# Nanobody substitutions at a histidine kinase interface

The target was a histidine kinase from Gammaproteobacteria, possibly a single domain of it: MKKYLKILLPICLAAATPATMAAEKSFSLSGNVALTSDYIFRGVSQSNEKMAIQGGFDYEHKKGFYGGIWSSNVSSALYNGSGIETDLYFGFKGKFSSNFEYDVGFIEYSYPGSSPSTDYDEVYFGVSYKSFSAKYYAGVDAGNDELGDYFEVGYDLGLPKGFSVGFHVGDWDAVTATGDYTDYKISLARKFGGFDFELSYTDTDIKNDKLAEDRFVLTISKSL

The starting nanobody, numbered sequentially rather than by an antibody scheme, was: QVQLVESGGGLVQAGASLRLSCAASGSISIKVFTQFGWYRQAPGKQRELVAAIDFFRGITNYADSVKGRFTISRDRAKNMVYLQMNSLKPEDTAVYYCNFIEVDSDDEEVSWGQGTQVTVSS

All structures and binding effects here were predicted, not measured, and experiments might show otherwise.

## Contacts across the CDR loops

The first candidate combined V32->D in CDR1 with S105->F in CDR3. Set against the starting design, which served as the incumbent, its predicted binding was far inferior. Binder V32 had rested against target V44 and made a backbone hydrogen bond to target D209, while binder S105 had hydrogen-bonded to target N48 and E49 and touched K210. The candidate could not be placed reliably on the target. A carboxylate beside target D209 and a bulky ring at a polar site were both plausible causes.

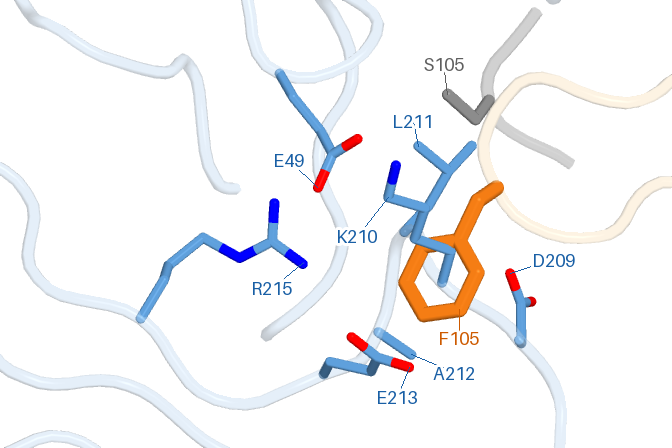
S105->F overlaid on the incumbent's pose near target E49, D209, K210 and L211, with the old side chain gray, the new one orange and target residues blue. Here and below, any dashes link polar atoms that lie close in one sampled model; the text counts only contacts that most of the models share.

The next candidate carried F56->V and N61->L in CDR2 with V103->L in CDR3, and it seemed to hurt predicted binding badly. Binder F56 had lain against target W172, A174, G179 and Y181. Binder N61 had met target P116 and hydrogen-bonded to the S117 backbone, and binder V103 had touched the target's helical A77 and L78. No dependable pose emerged. Losing the ring or the amide may have mattered, but neither loss was isolated.

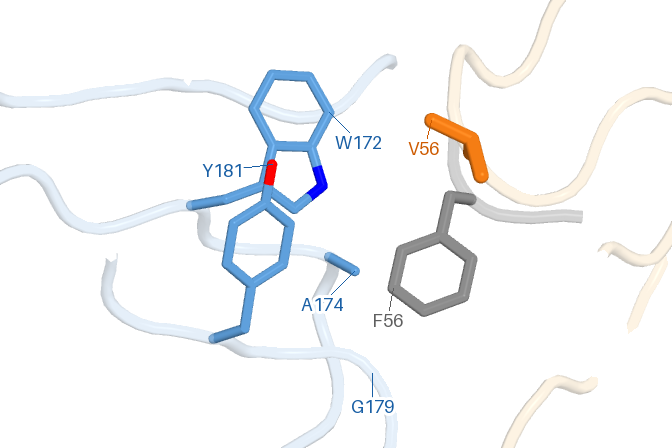
F56->V overlaid on the incumbent's pose, with target W172, A174, G179 and Y181.

After F33->Q in CDR1 and I59->Y and N61->Y in CDR2, modelled binding deteriorated sharply. Binder F33 had sat among target L78, Y79 and L211, binder I59 against target Y120, and binder N61 beside target P116 and S117. The new arrangement was uncertain. Glutamine probably suited the hydrophobic patch poorly, although either tyrosine could also have crowded its site.

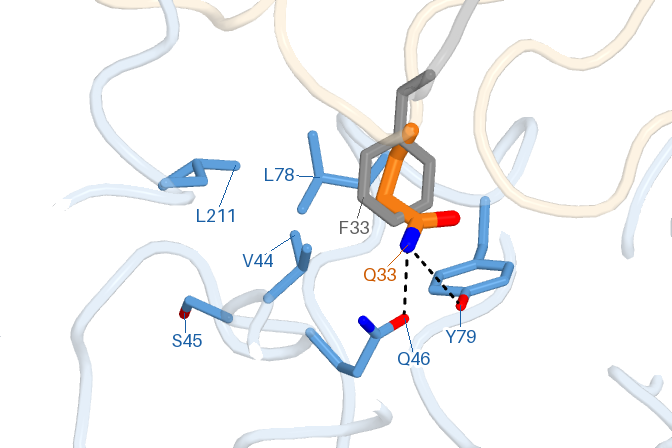
F33->Q with target V44, L78, Y79 and L211.

The T34->S substitution in CDR1 was about neutral with respect to predicted affinity. Neither threonine nor serine kept a persistent target contact, which probably explained why removing a methyl group mattered little. The starting design remained the incumbent.

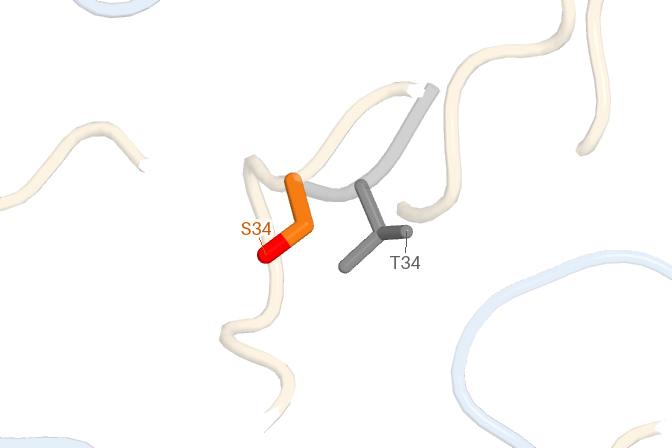
T34->S, with no target residue close enough to be drawn.

Pairing F33->L with S105->N was a large loss for computed binding. Leucine kept hydrophobic character but removed the ring that had met target L78, Y79 and L211. Asparagine stayed polar but altered the reach of the side chain that had bonded to target E49. Without a trustworthy pose, the loss could not be assigned to either.

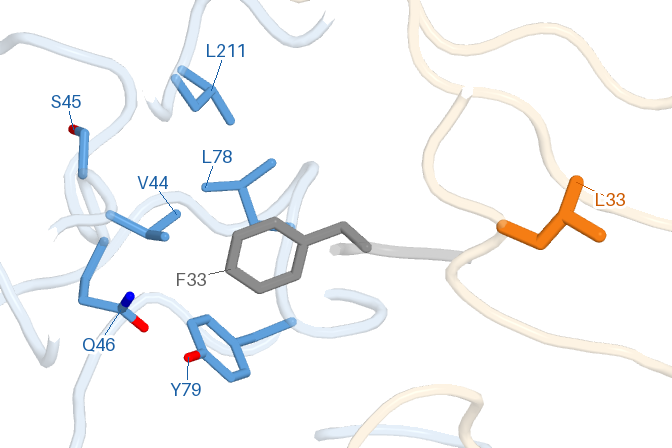
F33->L overlaid on the incumbent's pose, with target V44, L78, Y79 and L211.

A candidate bearing R57->M in CDR2 and V103->F and S105->L in CDR3 was compared with the incumbent, and its predicted binding proved much weaker. Binder R57 had lain against target Y120 and W172. The substitutions removed its guanidinium group, added bulk beside target A77 and L78, and took away the hydroxyl near target E49. No convincing complex was obtained to separate these effects, and the starting design was kept.

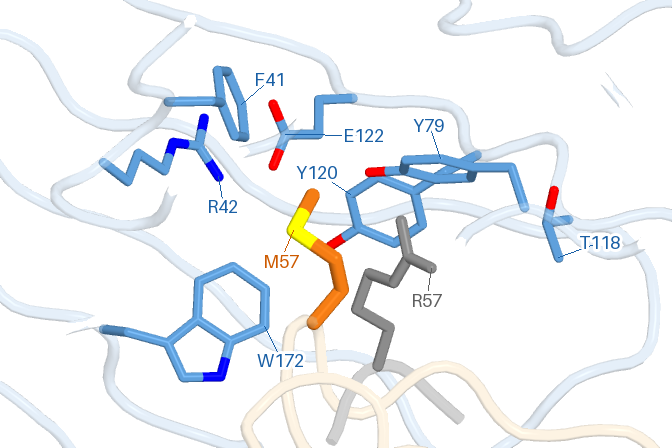
R57->M with target F41, Y79, Y120 and W172.

## CDR2 and the surface around target W172

On its own, F55->N in CDR2 appeared to help predicted binding. The phenylalanine had made no lasting target contact. Asparagine settled against target T176 and T178 and hydrogen-bonded to the backbone of A177 and T178, while binder framework residue R76 gained a bond to the target V175 backbone. A small amide presumably matched this loop's peptide groups better than a nonpolar ring did. This candidate became the incumbent.

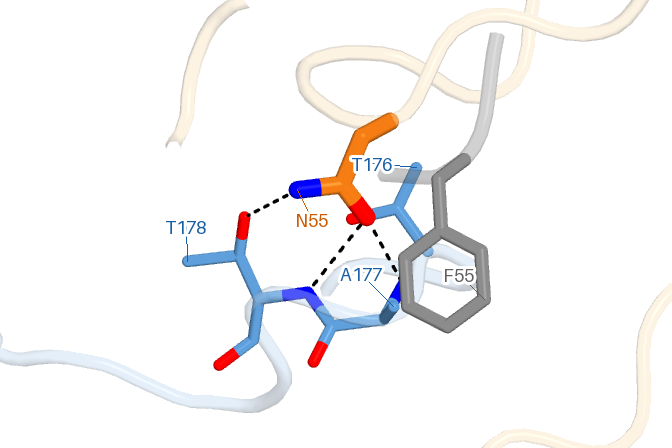
F55->N with target T176, A177 and T178.

Following F56->T at the neighbouring position, computed binding fell steeply. In the new incumbent, binder F56 had contacted target F41 and W172. Threonine still touched W172 and added a backbone hydrogen bond to it, but no longer reached F41. The binder shifted, losing the bonds from its K31 and Q35 to target N208 and N80, respectively. A small polar residue apparently could not replace a ring on this aromatic surface.

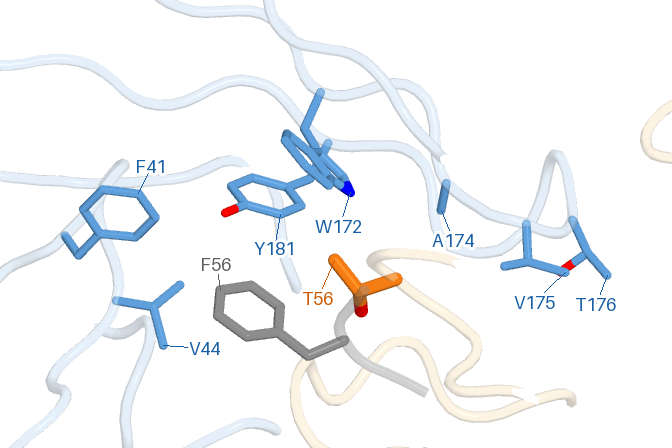
F56->T with target F41, V44, W172 and Y181.

The R57->M substitution, now made alone, greatly reduced predicted affinity. Methionine preserved the packing against target Y120 and W172 and added F41, but could not reproduce arginine's hydrogen bond to target Y111. Bonds from binder Q35, R76 and S105 to target N80, V175 and E49, respectively, also disappeared. Flexible hydrophobic bulk thus seemed insufficient at this position.

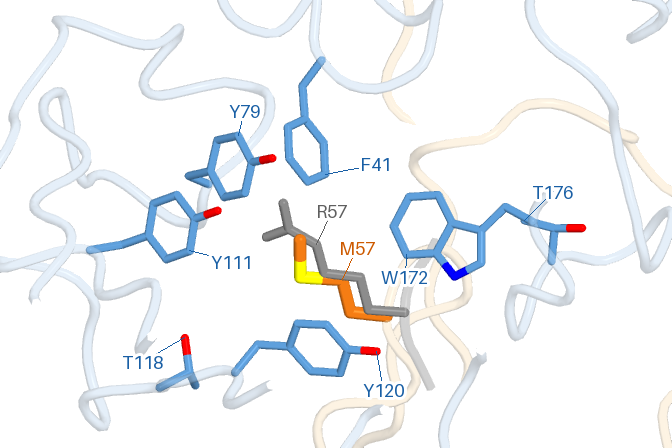
R57->M with target F41, Y111, Y120 and W172.

G58->V, also in CDR2, was a heavy loss for modelled binding. Glycine had only grazed target L147 and T176, whereas valine pressed against target E146. The pose moved, and binder R76 lost its hold on target V175. Glycine may have supplied clearance or a backbone conformation unavailable to branched valine. The incumbent still carried only F55->N.

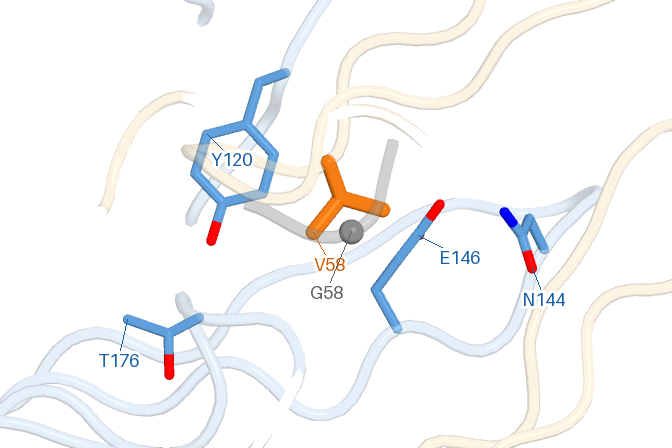
G58->V with target Y120, N144, E146 and T176.

## CDR1 and CDR2 at the hydrophobic patches

When K31->N and V32->R in CDR1 were joined by F56->H, predicted binding was far inferior to the incumbent's. Binder K31 had bonded to the target N208 backbone and lain against D209, binder V32 had contacted target V44 and D209, and binder F56 had met target F41 and W172. No reliable placement was found. Making hydrophobic positions more polar was a possible cause, as was removing the lysine beside an acidic residue.

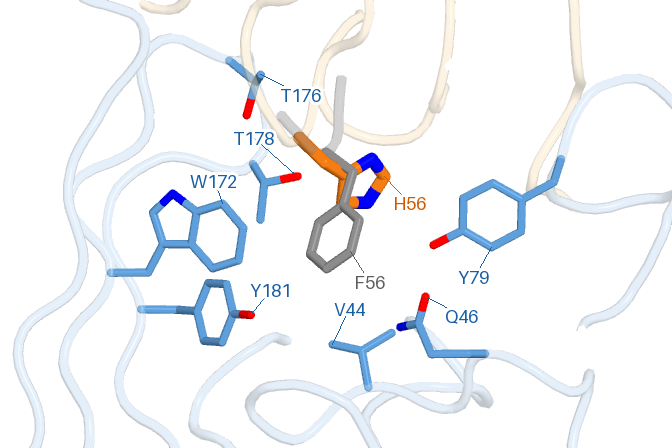
F56->H overlaid on the incumbent's pose, with target V44, Y79, W172 and Y181.

S29->E in CDR1 together with R57->W seemed to strengthen modelled binding. Serine had merely brushed target K207 and N208, while glutamate packed against N208. Tryptophan retained arginine's hydrogen bond to target Y111 and its contacts with Y120 and W172, and extended the packing to F41, Y109 and Y111. Binder V32 and F36 gained contacts, although binder L49, I59 and N61 lost some. Like arginine and unlike methionine, tryptophan offered a flat group with a hydrogen-bond donor, which may have suited this aromatic cluster. Its contribution was not separated from the glutamate's, and both entered the incumbent.

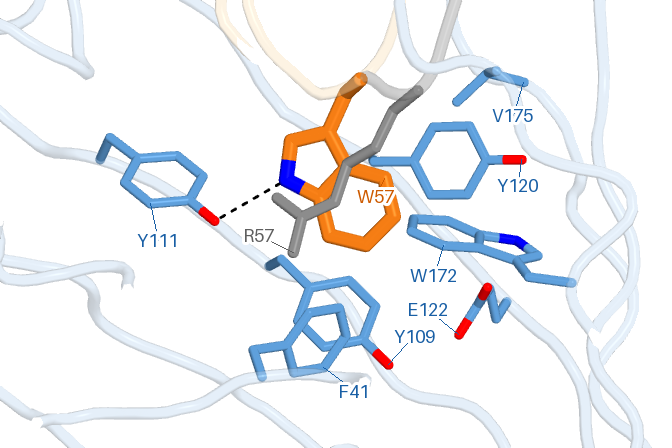
R57->W with target F41, Y109, Y111, Y120 and W172.

With V32->L and F33->S in CDR1, predicted binding deteriorated greatly. Leucine kept the contact with target V44 and the backbone bond to D209, but lost valine's contacts with target T176, T178 and I206. Serine scarcely reached target L78 and L211 and lost Y79, and the binder shifted. Removing the ring was a plausible cause, since every replacement of binder F33 had accompanied a large loss, though always alongside other substitutions.

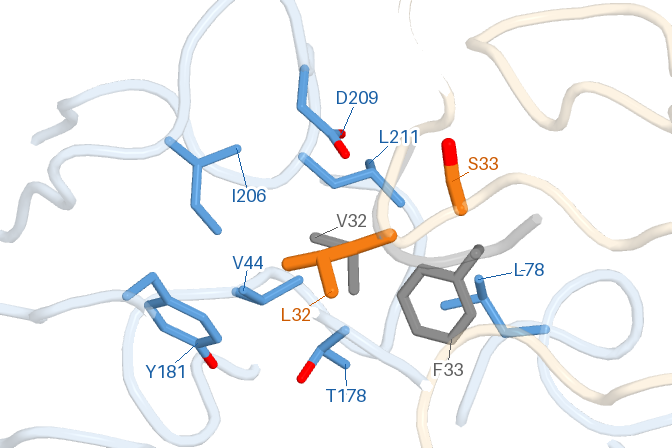
V32->L and F33->S with target V44, L78, I206, D209 and L211.

The single substitution F56->W strongly reduced expected affinity. In this incumbent, phenylalanine had contacted target F41, V44, Q46, Y79, W172 and T176. Tryptophan added a hydrogen bond to Y79 but gave up Q46 and T176, while binder V32 lost target V44 and T176. The larger ring may have fitted these surroundings poorly, although the contacts did not account well for so large a loss. The incumbent was retained.

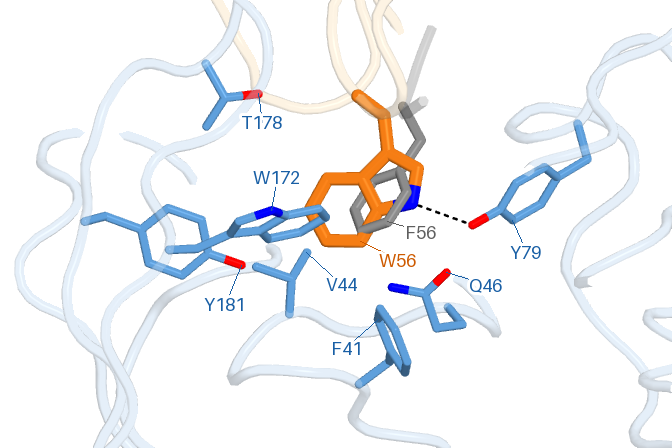
F56->W with target F41, V44, Q46, Y79 and W172.

## CDR2 and CDR3 near target Y79 and N48

Combining D54->F and F56->W in CDR2 with D104->S in CDR3 was a gain for predicted binding. Binder position 54 traded a hydrogen bond to target N80 for packing against target Y79 and T118. Binder W56 made the same contacts as in the previous candidate, and binder position 104 went from skimming target K210 to skimming target N48. Binder W57 also gained a bond to the target T118 backbone.

Because F56->W alone had been unfavorable on the same incumbent, the reversal depended on one or both of its companions. Binder F54 may have completed the packing around target Y79. Removing binder D104 may also have eased repulsion from target D209, which had lain close to it in the starting design. All three substitutions were carried forward.

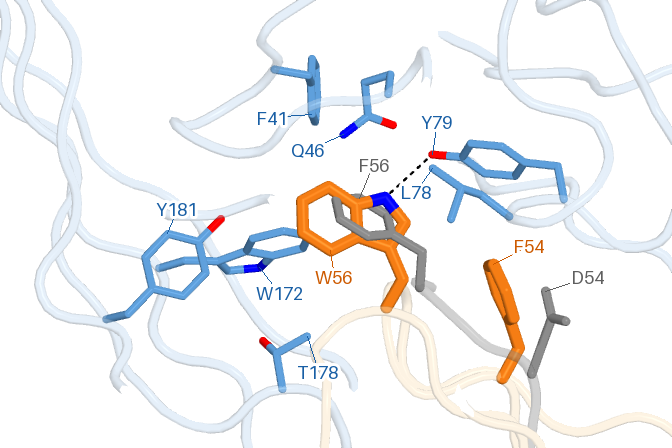
F56->W and D54->F with target F41, L78, Y79 and W172.

The substitutions T34->S in CDR1 and I101->K and S105->G in CDR3 together enhanced predicted affinity. Binder position 34 still made no persistent contact, and lysine only just reached target N80, where isoleucine had had no steady partner. Glycine kept the backbone bond to target N48 but gave up serine's contacts with target E49 and K210. Nearby, binder S104 gained a hydrogen bond to target D209, perhaps because glycine let the loop adjust. The earlier neutrality of T34->S pointed toward the CDR3 changes without distinguishing between them. This candidate became the incumbent.

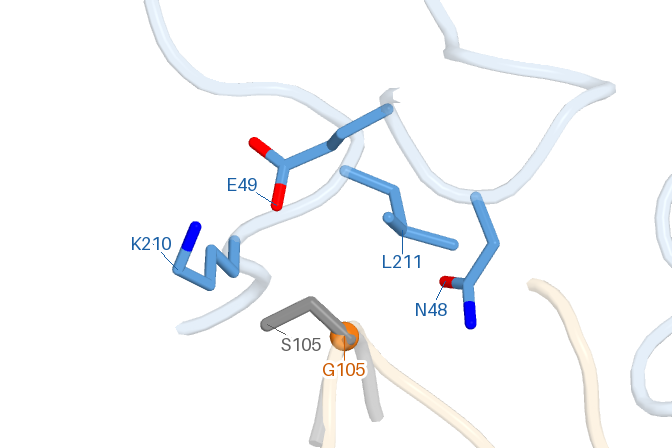
S105->G with target N48, E49, K210 and L211.

## The whole interface

The best design overall carried S29->E, T34->S, D54->F, F55->N, F56->W, R57->W, I101->K, D104->S and S105->G, and was predicted to bind far better than the starting nanobody.

Its sequence was: QVQLVESGGGLVQAGASLRLSCAASGSIEIKVFSQFGWYRQAPGKQRELVAAIFNWWGITNYADSVKGRFTISRDRAKNMVYLQMNSLKPEDTAVYYCNFKEVSGDDEEVSWGQGTQVTVSS

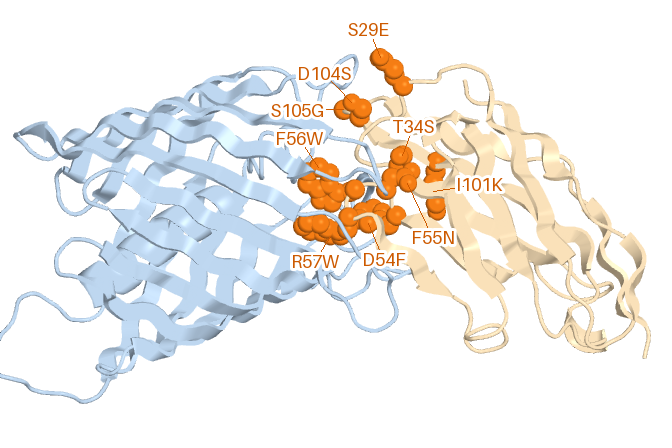
The whole final complex, with the target pale blue, the binder pale orange and the side chains that differ from the start as orange spheres.

## What this target wanted from a binder

The predictions favored an aromatic CDR2 against the target's F41, Y79, Y109, Y111, Y120 and W172. Binder position 57 appeared to need a flat side chain able to hydrogen-bond, and tryptophan gave the broadest packing. Binder position 56 did best with a large ring: phenylalanine, or tryptophan when accompanied by F54 and S104. At binder position 55, asparagine was preferred to phenylalanine, the only improvement traced to a single substitution.

Around this core, the favored designs kept binder F33 against target L78 and Y79, and binder V103 against target A77 and L78. Hydrogen bonds from binder K31, V32 and S104 tied down the target loop spanning N208 to K210, with further bonds from binder Q35, N61 and R76. Binder position 105 accommodated serine or glycine, both of which kept the backbone bond to target N48.

The predictions argued most directly against threonine at binder position 56, methionine at 57 and valine in place of G58. Replacing binder V32, F33, N61 or V103, or enlarging position 105, was also disfavored, though only in combinations that left the cause uncertain. An added contact was not sufficient for better predicted binding, since several candidates gained one while losing interactions elsewhere in the interface.